# Shaping a minibinder against lactoylglutathione lyase

The target is lactoylglutathione lyase, also known as glyoxalase I. Its site combines strands bearing hydrophobic and charged side chains, neighbouring loops and a short helical stretch.

Target sequence: MELSATRIVTDDVDRLVAFYETVTGASVTRLHELFAELRTSGGTLAVASSRTVPAMGPGVAEAGANRSLVLDFLVGDVDEEYARLRPVLTDVVGEPRDMPWGNRSFLLRDPDGNLVNLFTPVSTVGGAPQI

Starting binder, 94 residues: SDLFEDNETPNLSPEVLKESKKVADRIMDLVDKVVEQLKKQPGSKKRQKFFRKLKKETLRRYLARKLSLKRLEKIEGFFVVVFFELYYANEPNQ

The two are predicted to dock like this:
Amino acid sequence: MELSATRIVTDDVDRLVAFYETVTGASVTRLHELFAELRTSGGTLAVASSRTVPAMGPGVAEAGANRSLVLDFLVGDVDEEYARLRPVLTDVVGEPRDMPWGNRSFLLRDPDGNLVNLFTPVSTVGGAPQI
Amino acid sequence: SDLFEDNETPNLSPEVLKESKKVADRIMDLVDKVVEQLKKQPGSKKRQKFFRKLKKETLRRYLARKLSLKRLEKIEGFFVVVFFELYYANEPNQ
């Protein structure tokens, strides 16, 4: 068994592609007008138009409806990413902070409201966690 | 339930005809990509023939002005899903 891709259904493929290119610094491959992918060493994120939903079944997916999905991106330096992204981001949940379990995390939302977590392990567990 | 069933009278305005051509051209290219993905799979010749037949039927109905823009867009979405599933079946995670 293999998880080949996680796919976000959206009403605006261009907007989501631009967001994930900006956040990851990587090129998103546009395979079709209605379909794009971001390949990483750890997995593939797909972006597909809501125009693809009827082929799977009427109403089986709804663009912009995810509130429980978290996309975890391992990065080298969360503070460096925050400094790079701060001038251009519009929906930041919070500044980077140390988590009680030993990661430093930066939470933001994509244009469809999906939660995105940029994180890295840090050597100091239980340092100055934010309560 | 039929991919080609269309309950709308096609709009013949110049703007709609131009957009319909763009969508039809994208469909033709997309079915070619579907067939290329199928060629990577052993024993796919019957499925290749089926999708080539769908390409010809889509084109025939489009040229006969029997497909509204709305129907063409649904046909495009269908072939994107077909392509997506074949593409990832042939392209495992790296």
């Amino acid at each position: 068994m293999e998880l080949s891709a996680t796919r976000i259904v959206t009403d605006d493929v261009d907007r989501l592609v631009a967001f994930y290119e900006t956040v990851t610094g990587a090129s998103v491959t546009r395979l079709h007008e209605l379909f794009a992918e971001l390949r990483t060493s750890g997995g593939t994120l797909a972006v597909a138009s809501s125009r693809t939903v009827p082929a799977m079944g009427p109403g089986v997916a709804e663009a912009g409806a995810n509130r429980s999905l978290v996309l975890d991106f391992l990065v080298g330096d969360v503070d460096e990413e925050y400094a790079r992204l701060r001038p251009v981001l519009t929906d930041v949940v919070g500044e980077p902070r140390d988590m009680p379990w030993g990661n430093r995390s930066f939470l933001l939302r994509d244009p469809d409201g999906n939660l995105v977590n940029l994180f890295t392990p840090v050597s100091t567990v239980g340092g100055a966690p934010q309560i | 339930s039929d991919l080609f069933e269309d309950n709308e009278t096609p709009n013949l305005s110049p703007e709609v005809l131009k957009e319909s051509k763009k969508v039809a051209d994208r469909i033709m290219d997309l079915v070619d990509k579907v067939v290329e993905q199928l060629k990577k799979q052993p024993g796919s010749k019957k499925r290749q023939k089926f999708f080539r037949k769908l390409k010809k039927e889509t084109l025939r109905r489009y040229l006969a002005r029997k497909l509204s823009l709305k129907r063409l867009e649904k046909i495009e979405g269908f072939f994107v899903v077909v392509f997506f599933e074949l593409y990832y079946a042939n392209e495992p995670n790296q």

All structures and binding effects here are model predictions, and experiments might tell a different story.

The binder meets the target mainly through its third helix, with further contacts from helix 1 and the C-terminal loop. Each step makes one or more substitutions in the current lead, the highest-ranked binder so far, and is compared with it.

## Step 1: L30S

L30S leaves the ranking essentially unchanged. The binder's Leu30, in helix 1, rests against target His32, and serine replaces that contact with a hydrogen bond. Elsewhere, binder Glu76 loses its own hydrogen bond to His32, while binder Tyr88 picks up target Ser4. The histidine may simply be trading partners for little net benefit. The starting design remains the current lead.

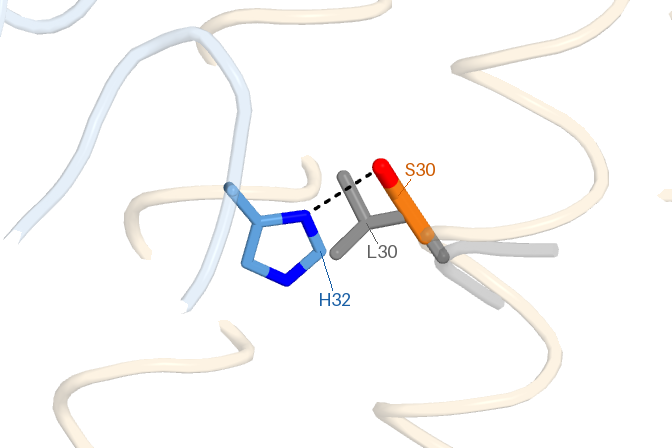
L30S beside target His32, with the old side chain in gray, the new one in orange and target residues in blue. Dashes in these pictures mark polar contacts in a single prediction; the text follows the consensus of the predictions, so the two can differ.

## Step 2: L30N

With L30N, there is again no clear predicted gain or loss. Asparagine is close to leucine in size, though polar, and still lies against target His32. Binder Glu76 and Tyr88 change their contacts as they did with serine. Position 30 apparently does not require a hydrophobic side chain, and Leu30 stays.

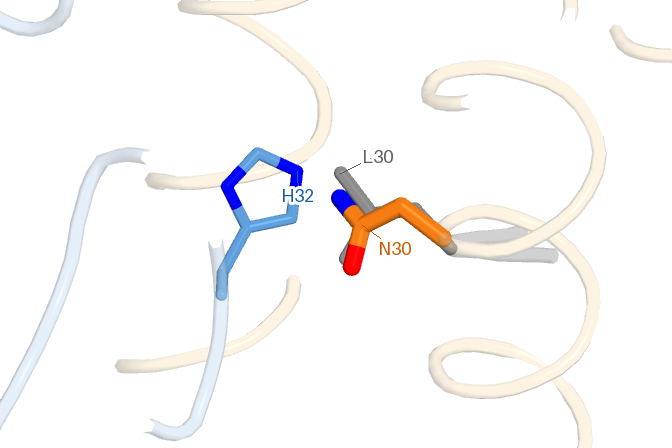
L30N next to target His32.

## Step 3: E73Y/Y87K/N93K

E73Y/Y87K/N93K ranks about level with the current lead. In helix 3, Tyr73 keeps contact with target Arg51 but gives up glutamate's salt bridge. Lys87, further along, still touches target Leu31 and exchanges a hydrogen bond to target Glu37 for a salt bridge, which brings its positive charge near target Arg39. In the loop, Lys93 leans on target Glu2, losing asparagine's hydrogen bonds to Glu2 and Leu3 and its contact with Ser4.

These effects could cancel, or each could be small. None of the substitutions is carried forward.

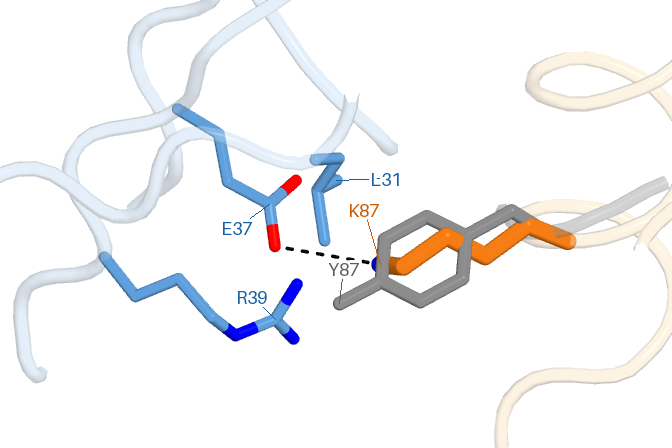
Y87K among target Leu31, Glu37 and Arg39.

## Step 4: E73K

The charge reversal E73K makes little difference to the ranking. The salt bridge to target Arg51 disappears, but lysine still lies along the arginine, and a backbone hydrogen bond links the two residues. An exposed salt bridge often contributes little because water competes for both charges, which may be the case here. The current lead keeps Glu73.

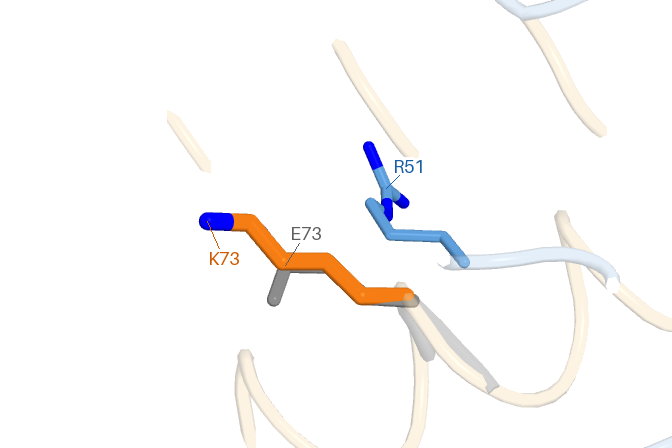
E73K alongside target Arg51.

## Step 5: E76D

E76D brings a predicted loss. The binder's Glu76, in helix 3, hydrogen-bonds to target His32 and fits against both His32 and Leu34. Aspartate carries the same charge on a chain one methylene shorter, so reach may be what matters. The variant cannot be placed reliably on the target, leaving that explanation tentative. Glu76 is retained.

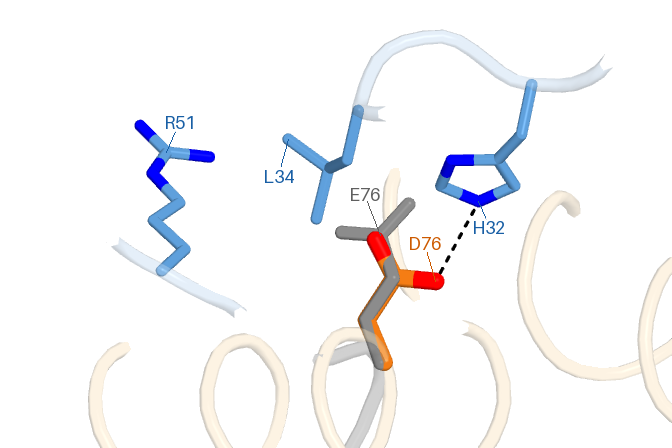
E76D with target His32, Leu34 and Arg51.

## Step 6: F83M/Y88I/P92I

F83M/Y88I/P92I ranks far lower and is set aside. No dependable bound arrangement emerges, so only the old contacts offer clues. Binder Phe83 in helix 3 just grazes target Leu31, and loop residue Pro92 hardly reaches target Glu2 and Arg39. Binder Tyr88, also in helix 3, nestles against target Ala5, Phe35 and Thr44 and hydrogen-bonds to Glu37.

Isoleucine has neither tyrosine's ring nor its hydroxyl, making Y88I the likeliest cause, although this step cannot separate it from the other substitutions.

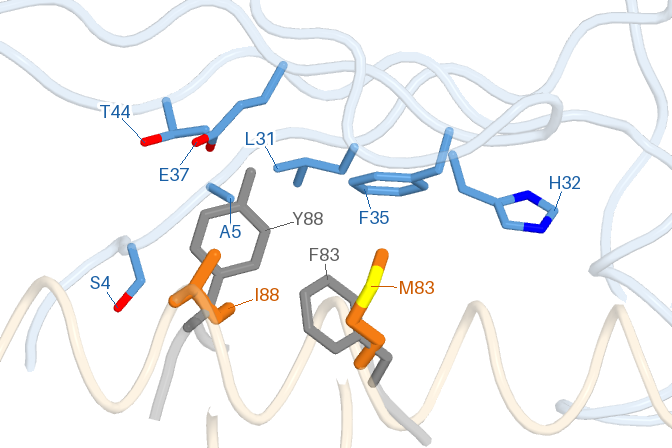
Y88I and F83M with target Ser4, Ala5, Leu31, His32, Phe35, Glu37 and Thr44.

## Step 7: F84I

F84I yields a predicted gain and becomes the current lead. Isoleucine at this helix 3 position touches target Arg7 and Phe35, as phenylalanine did. The differences lie around it: binder Phe83 and Tyr87 now reach target Phe35, and binder Tyr88 reaches target Ser4, while binder Asn93 lets go of target Leu3 and Ser4.

A smaller hydrophobic side chain plausibly lets the helix settle closer to the strands. A substitution can thus matter through its neighbours even when its own partners stay the same.

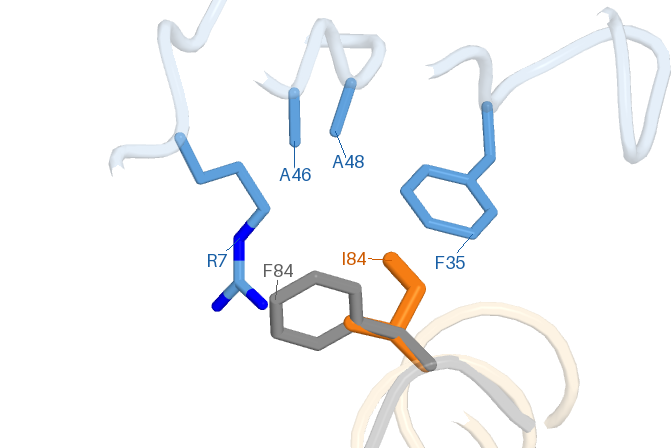
F84I near target Arg7, Phe35, Ala46 and Ala48.

## Step 8: E91R

The ranking holds roughly steady with E91R. The binder's Glu91, in the C-terminal loop, only skims target Arg39. Arginine forms a salt bridge with target Glu37 and a hydrogen bond with target Thr44, but also presses against the positively charged Arg39. Repulsion, or the cost of ordering a flexible side chain, may offset the new bonds. Glu91 stays.

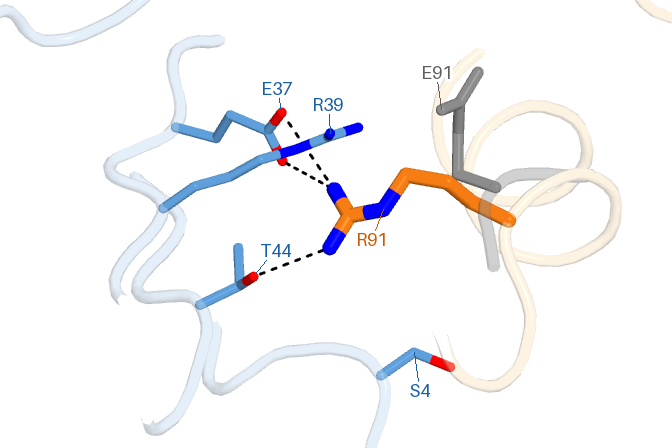
E91R with target Ser4, Glu37, Arg39 and Thr44.

## Step 9: V81Q

V81Q ranks higher than the current lead. Binder Val81, in helix 3, sits against the target's helical residues Thr52, Ala55 and Met56. Glutamine preserves those contacts and extends an amide far enough to hydrogen-bond with target Arg7. The predicted gain probably comes from adding a polar interaction without sacrificing packing. The current lead now carries V81Q/F84I.

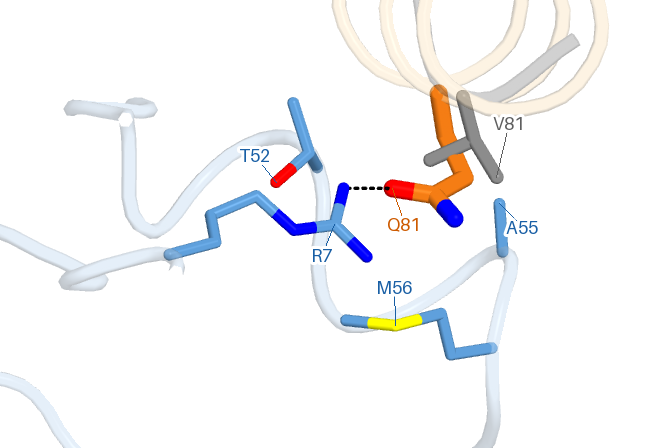
V81Q with target Arg7, Thr52, Ala55 and Met56.

## Step 10: Y87S

A large predicted loss follows Y87S. The binder's Tyr87 spreads across target Leu31, Phe35 and Glu37 and hydrogen-bonds to the glutamate. Serine, apparently too short to span the gap, makes no lasting contact. Neighbouring Tyr88 also shifts, leaning on target Glu37 and leaving Thr44 and Ala46. A hydroxyl seems of little use without the ring that positions it, and Tyr87 is kept.

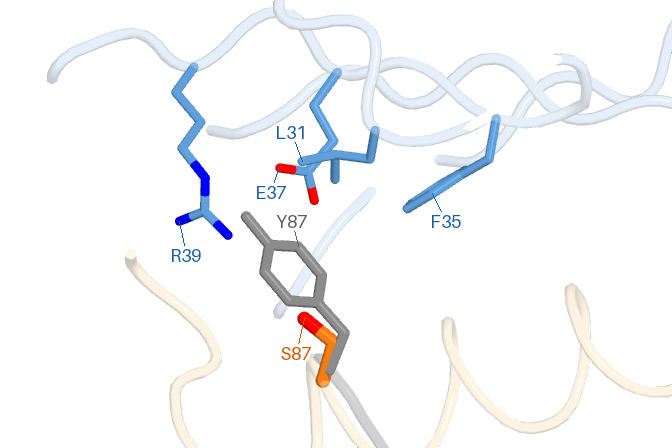
Y87S facing target Leu31, Phe35, Glu37 and Arg39.

## Step 11: Y87L/E91L/N93R

Y87L/E91L/N93R also ranks far lower. Binder Leu87 retains target Phe35 but loses Leu31 and Glu37, although binder Phe83 now touches Leu31. Leu91 cannot form the salt bridge that Glu91 makes with target Arg39 in the current lead. Arg93 contacts target Glu2 much as asparagine did.

Losing polar partners at both 87 and 91 is a reasonable explanation, though their shares are unknown. The current lead is unchanged.

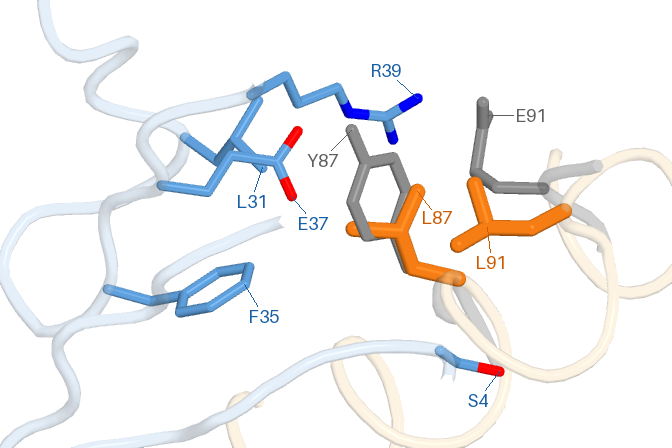
Y87L and E91L with target Ser4, Leu31, Phe35, Glu37 and Arg39.

## Step 12: V80F

V80F produces a large predicted loss. Binder Val80, in helix 3, tucks between target His32, Leu34 and Thr52. A phenyl ring may be too bulky for that space and hold the helix away from the target. This is an inference from valine's surroundings, since the variant's placement is too uncertain to interpret. Val80 remains.

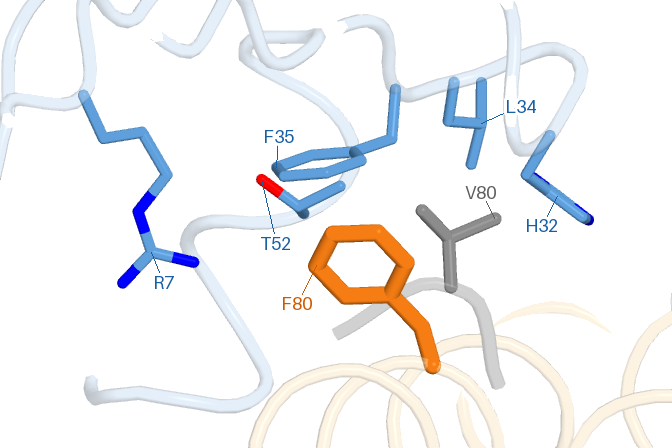
V80F amid target Arg7, His32, Leu34, Phe35 and Thr52.

## Step 13: Y87R

Y87R comes out about even with the current lead. Arginine's long chain still covers target Leu31 and Phe35, and its tip forms a salt bridge with Glu37, albeit near the like charge of Arg39. Binder Phe83 gains target Leu31 and binder Glu85 pairs with target Arg7, while binder Tyr88 loses target Ser4.

Together with the lysine, serine and leucine variants, this suggests that position 87 needs both length and a hydrogen-bond donor for Glu37. Tyrosine already supplies both and stays.

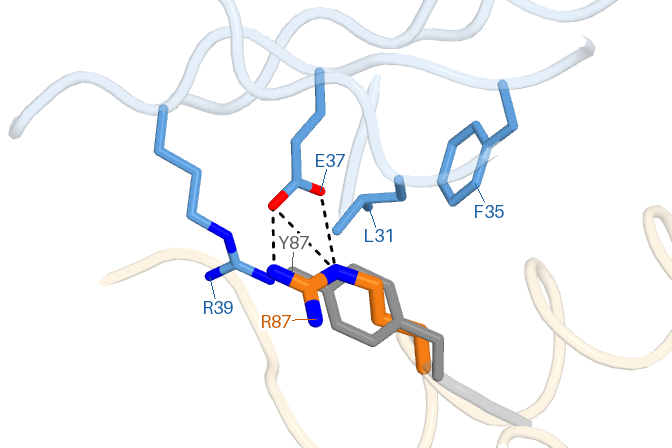
Y87R against target Leu31, Phe35, Glu37 and Arg39.

## Step 14: N7G

N7G has no appreciable effect on the ranking. Binder position 7 lies in the N-terminal loop, where neither asparagine nor glycine maintains contact with the target. Extra flexibility here seems to matter little, and the substitution is not carried forward.

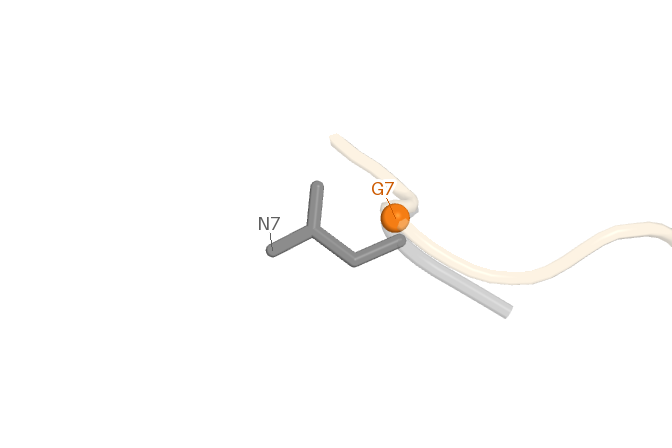
N7G in the binder, with no target residue close enough to be drawn.

## Step 15: N11D/L30V/E73K

N11D/L30V/E73K gives a predicted gain, and all three substitutions join the current lead. Binder position 11, in a loop, has no persistent target contact before or after. Val30 touches target His32 as leucine did, while binder Glu76 loses its hydrogen bond to that histidine. Lys73 stays against target Arg51, without the backbone hydrogen bond that Glu73 makes in the preceding lead.

These contacts do not explain the gain. E73K alone was neutral in step 4, on an earlier background, and no single substitution can take the credit.

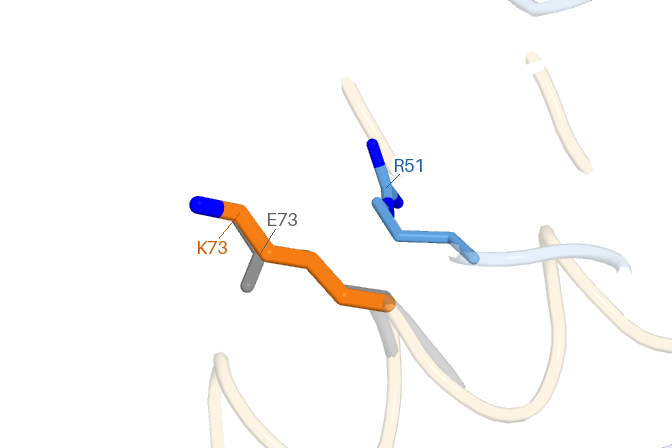
E73K next to target Arg51.

## Step 16: E76D/V80A/N93Y

E76D/V80A/N93Y ranks far lower and is not kept. In the current lead, binder Glu76 lies against target His32 and Leu34 and forms a salt bridge with Arg51, whereas Asp76 offers only a hydrogen bond to His32. Ala80 retains target His32 and Leu34 but falls short of Thr52. Tyr93 merely brushes target Glu2, and binder Lys33 gains a hydrogen bond to the backbone of target Leu31.

Shortening two neighbouring side chains on the helix face probably loosens the fit. That agrees with step 5, though the individual effects are not separated here.

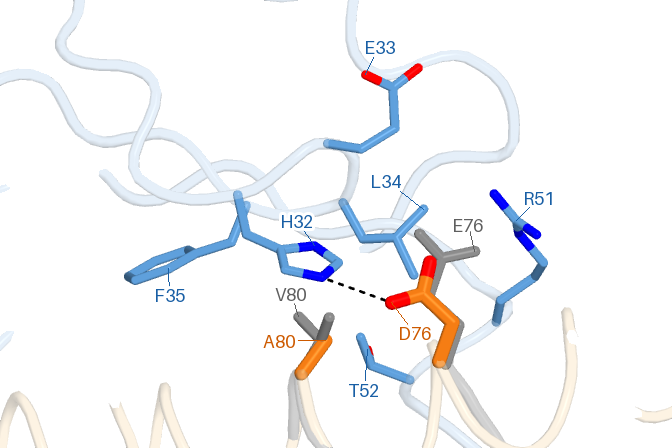
V80A and E76D with target His32, Glu33, Leu34, Phe35, Arg51 and Thr52.

## The final design and what the target wants

The best design overall comes from step 15. It carries N11D/L30V/E73K/V81Q/F84I and ranks far higher than the start, with a confidently predicted interface.

Final sequence: SDLFEDNETPDLSPEVLKESKKVADRIMDVVDKVVEQLKKQPGSKKRQKFFRKLKKETLRRYLARKLSLKRLKKIEGFFVQVFIELYYANEPNQ

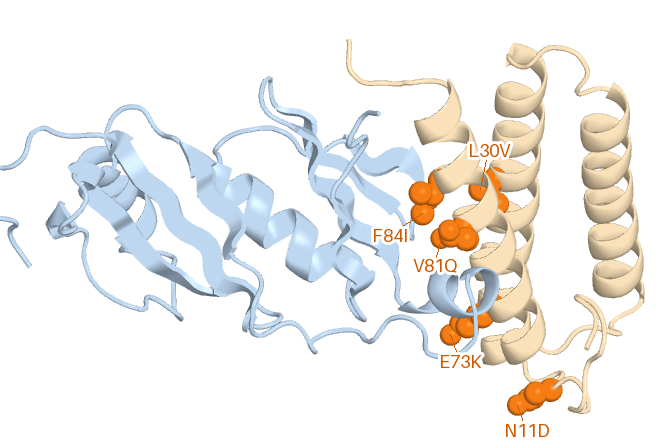
The final complex, with the target in pale blue, the binder in pale orange and side chains that differ from the start as orange spheres.

The predictions favor an interface carried by binder helix 3, with closely matched side-chain sizes. Position 76 suits glutamate's reach toward target His32, Leu34 and Arg51, and position 80 suits a compact valine. Glutamine at 81 combines packing against the target helix with a hydrogen bond to target Arg7. At 84, isoleucine is preferred to phenylalanine over target Phe35.

Further along, the predictions favor a long side chain with a donor for target Glu37 at position 87, such as tyrosine or arginine. Binder Tyr88 and Glu91 look worth keeping, although the evidence comes from combined substitutions and arginine is tolerated at 91. Binder positions 30 and 73 accept varied chemistry. The changes to avoid are those linked to predicted losses: shortening 76 or 87, putting a bulky ring at 80 and, less certainly, trimming 80 to alanine or making 87, 88 and 91 purely aliphatic.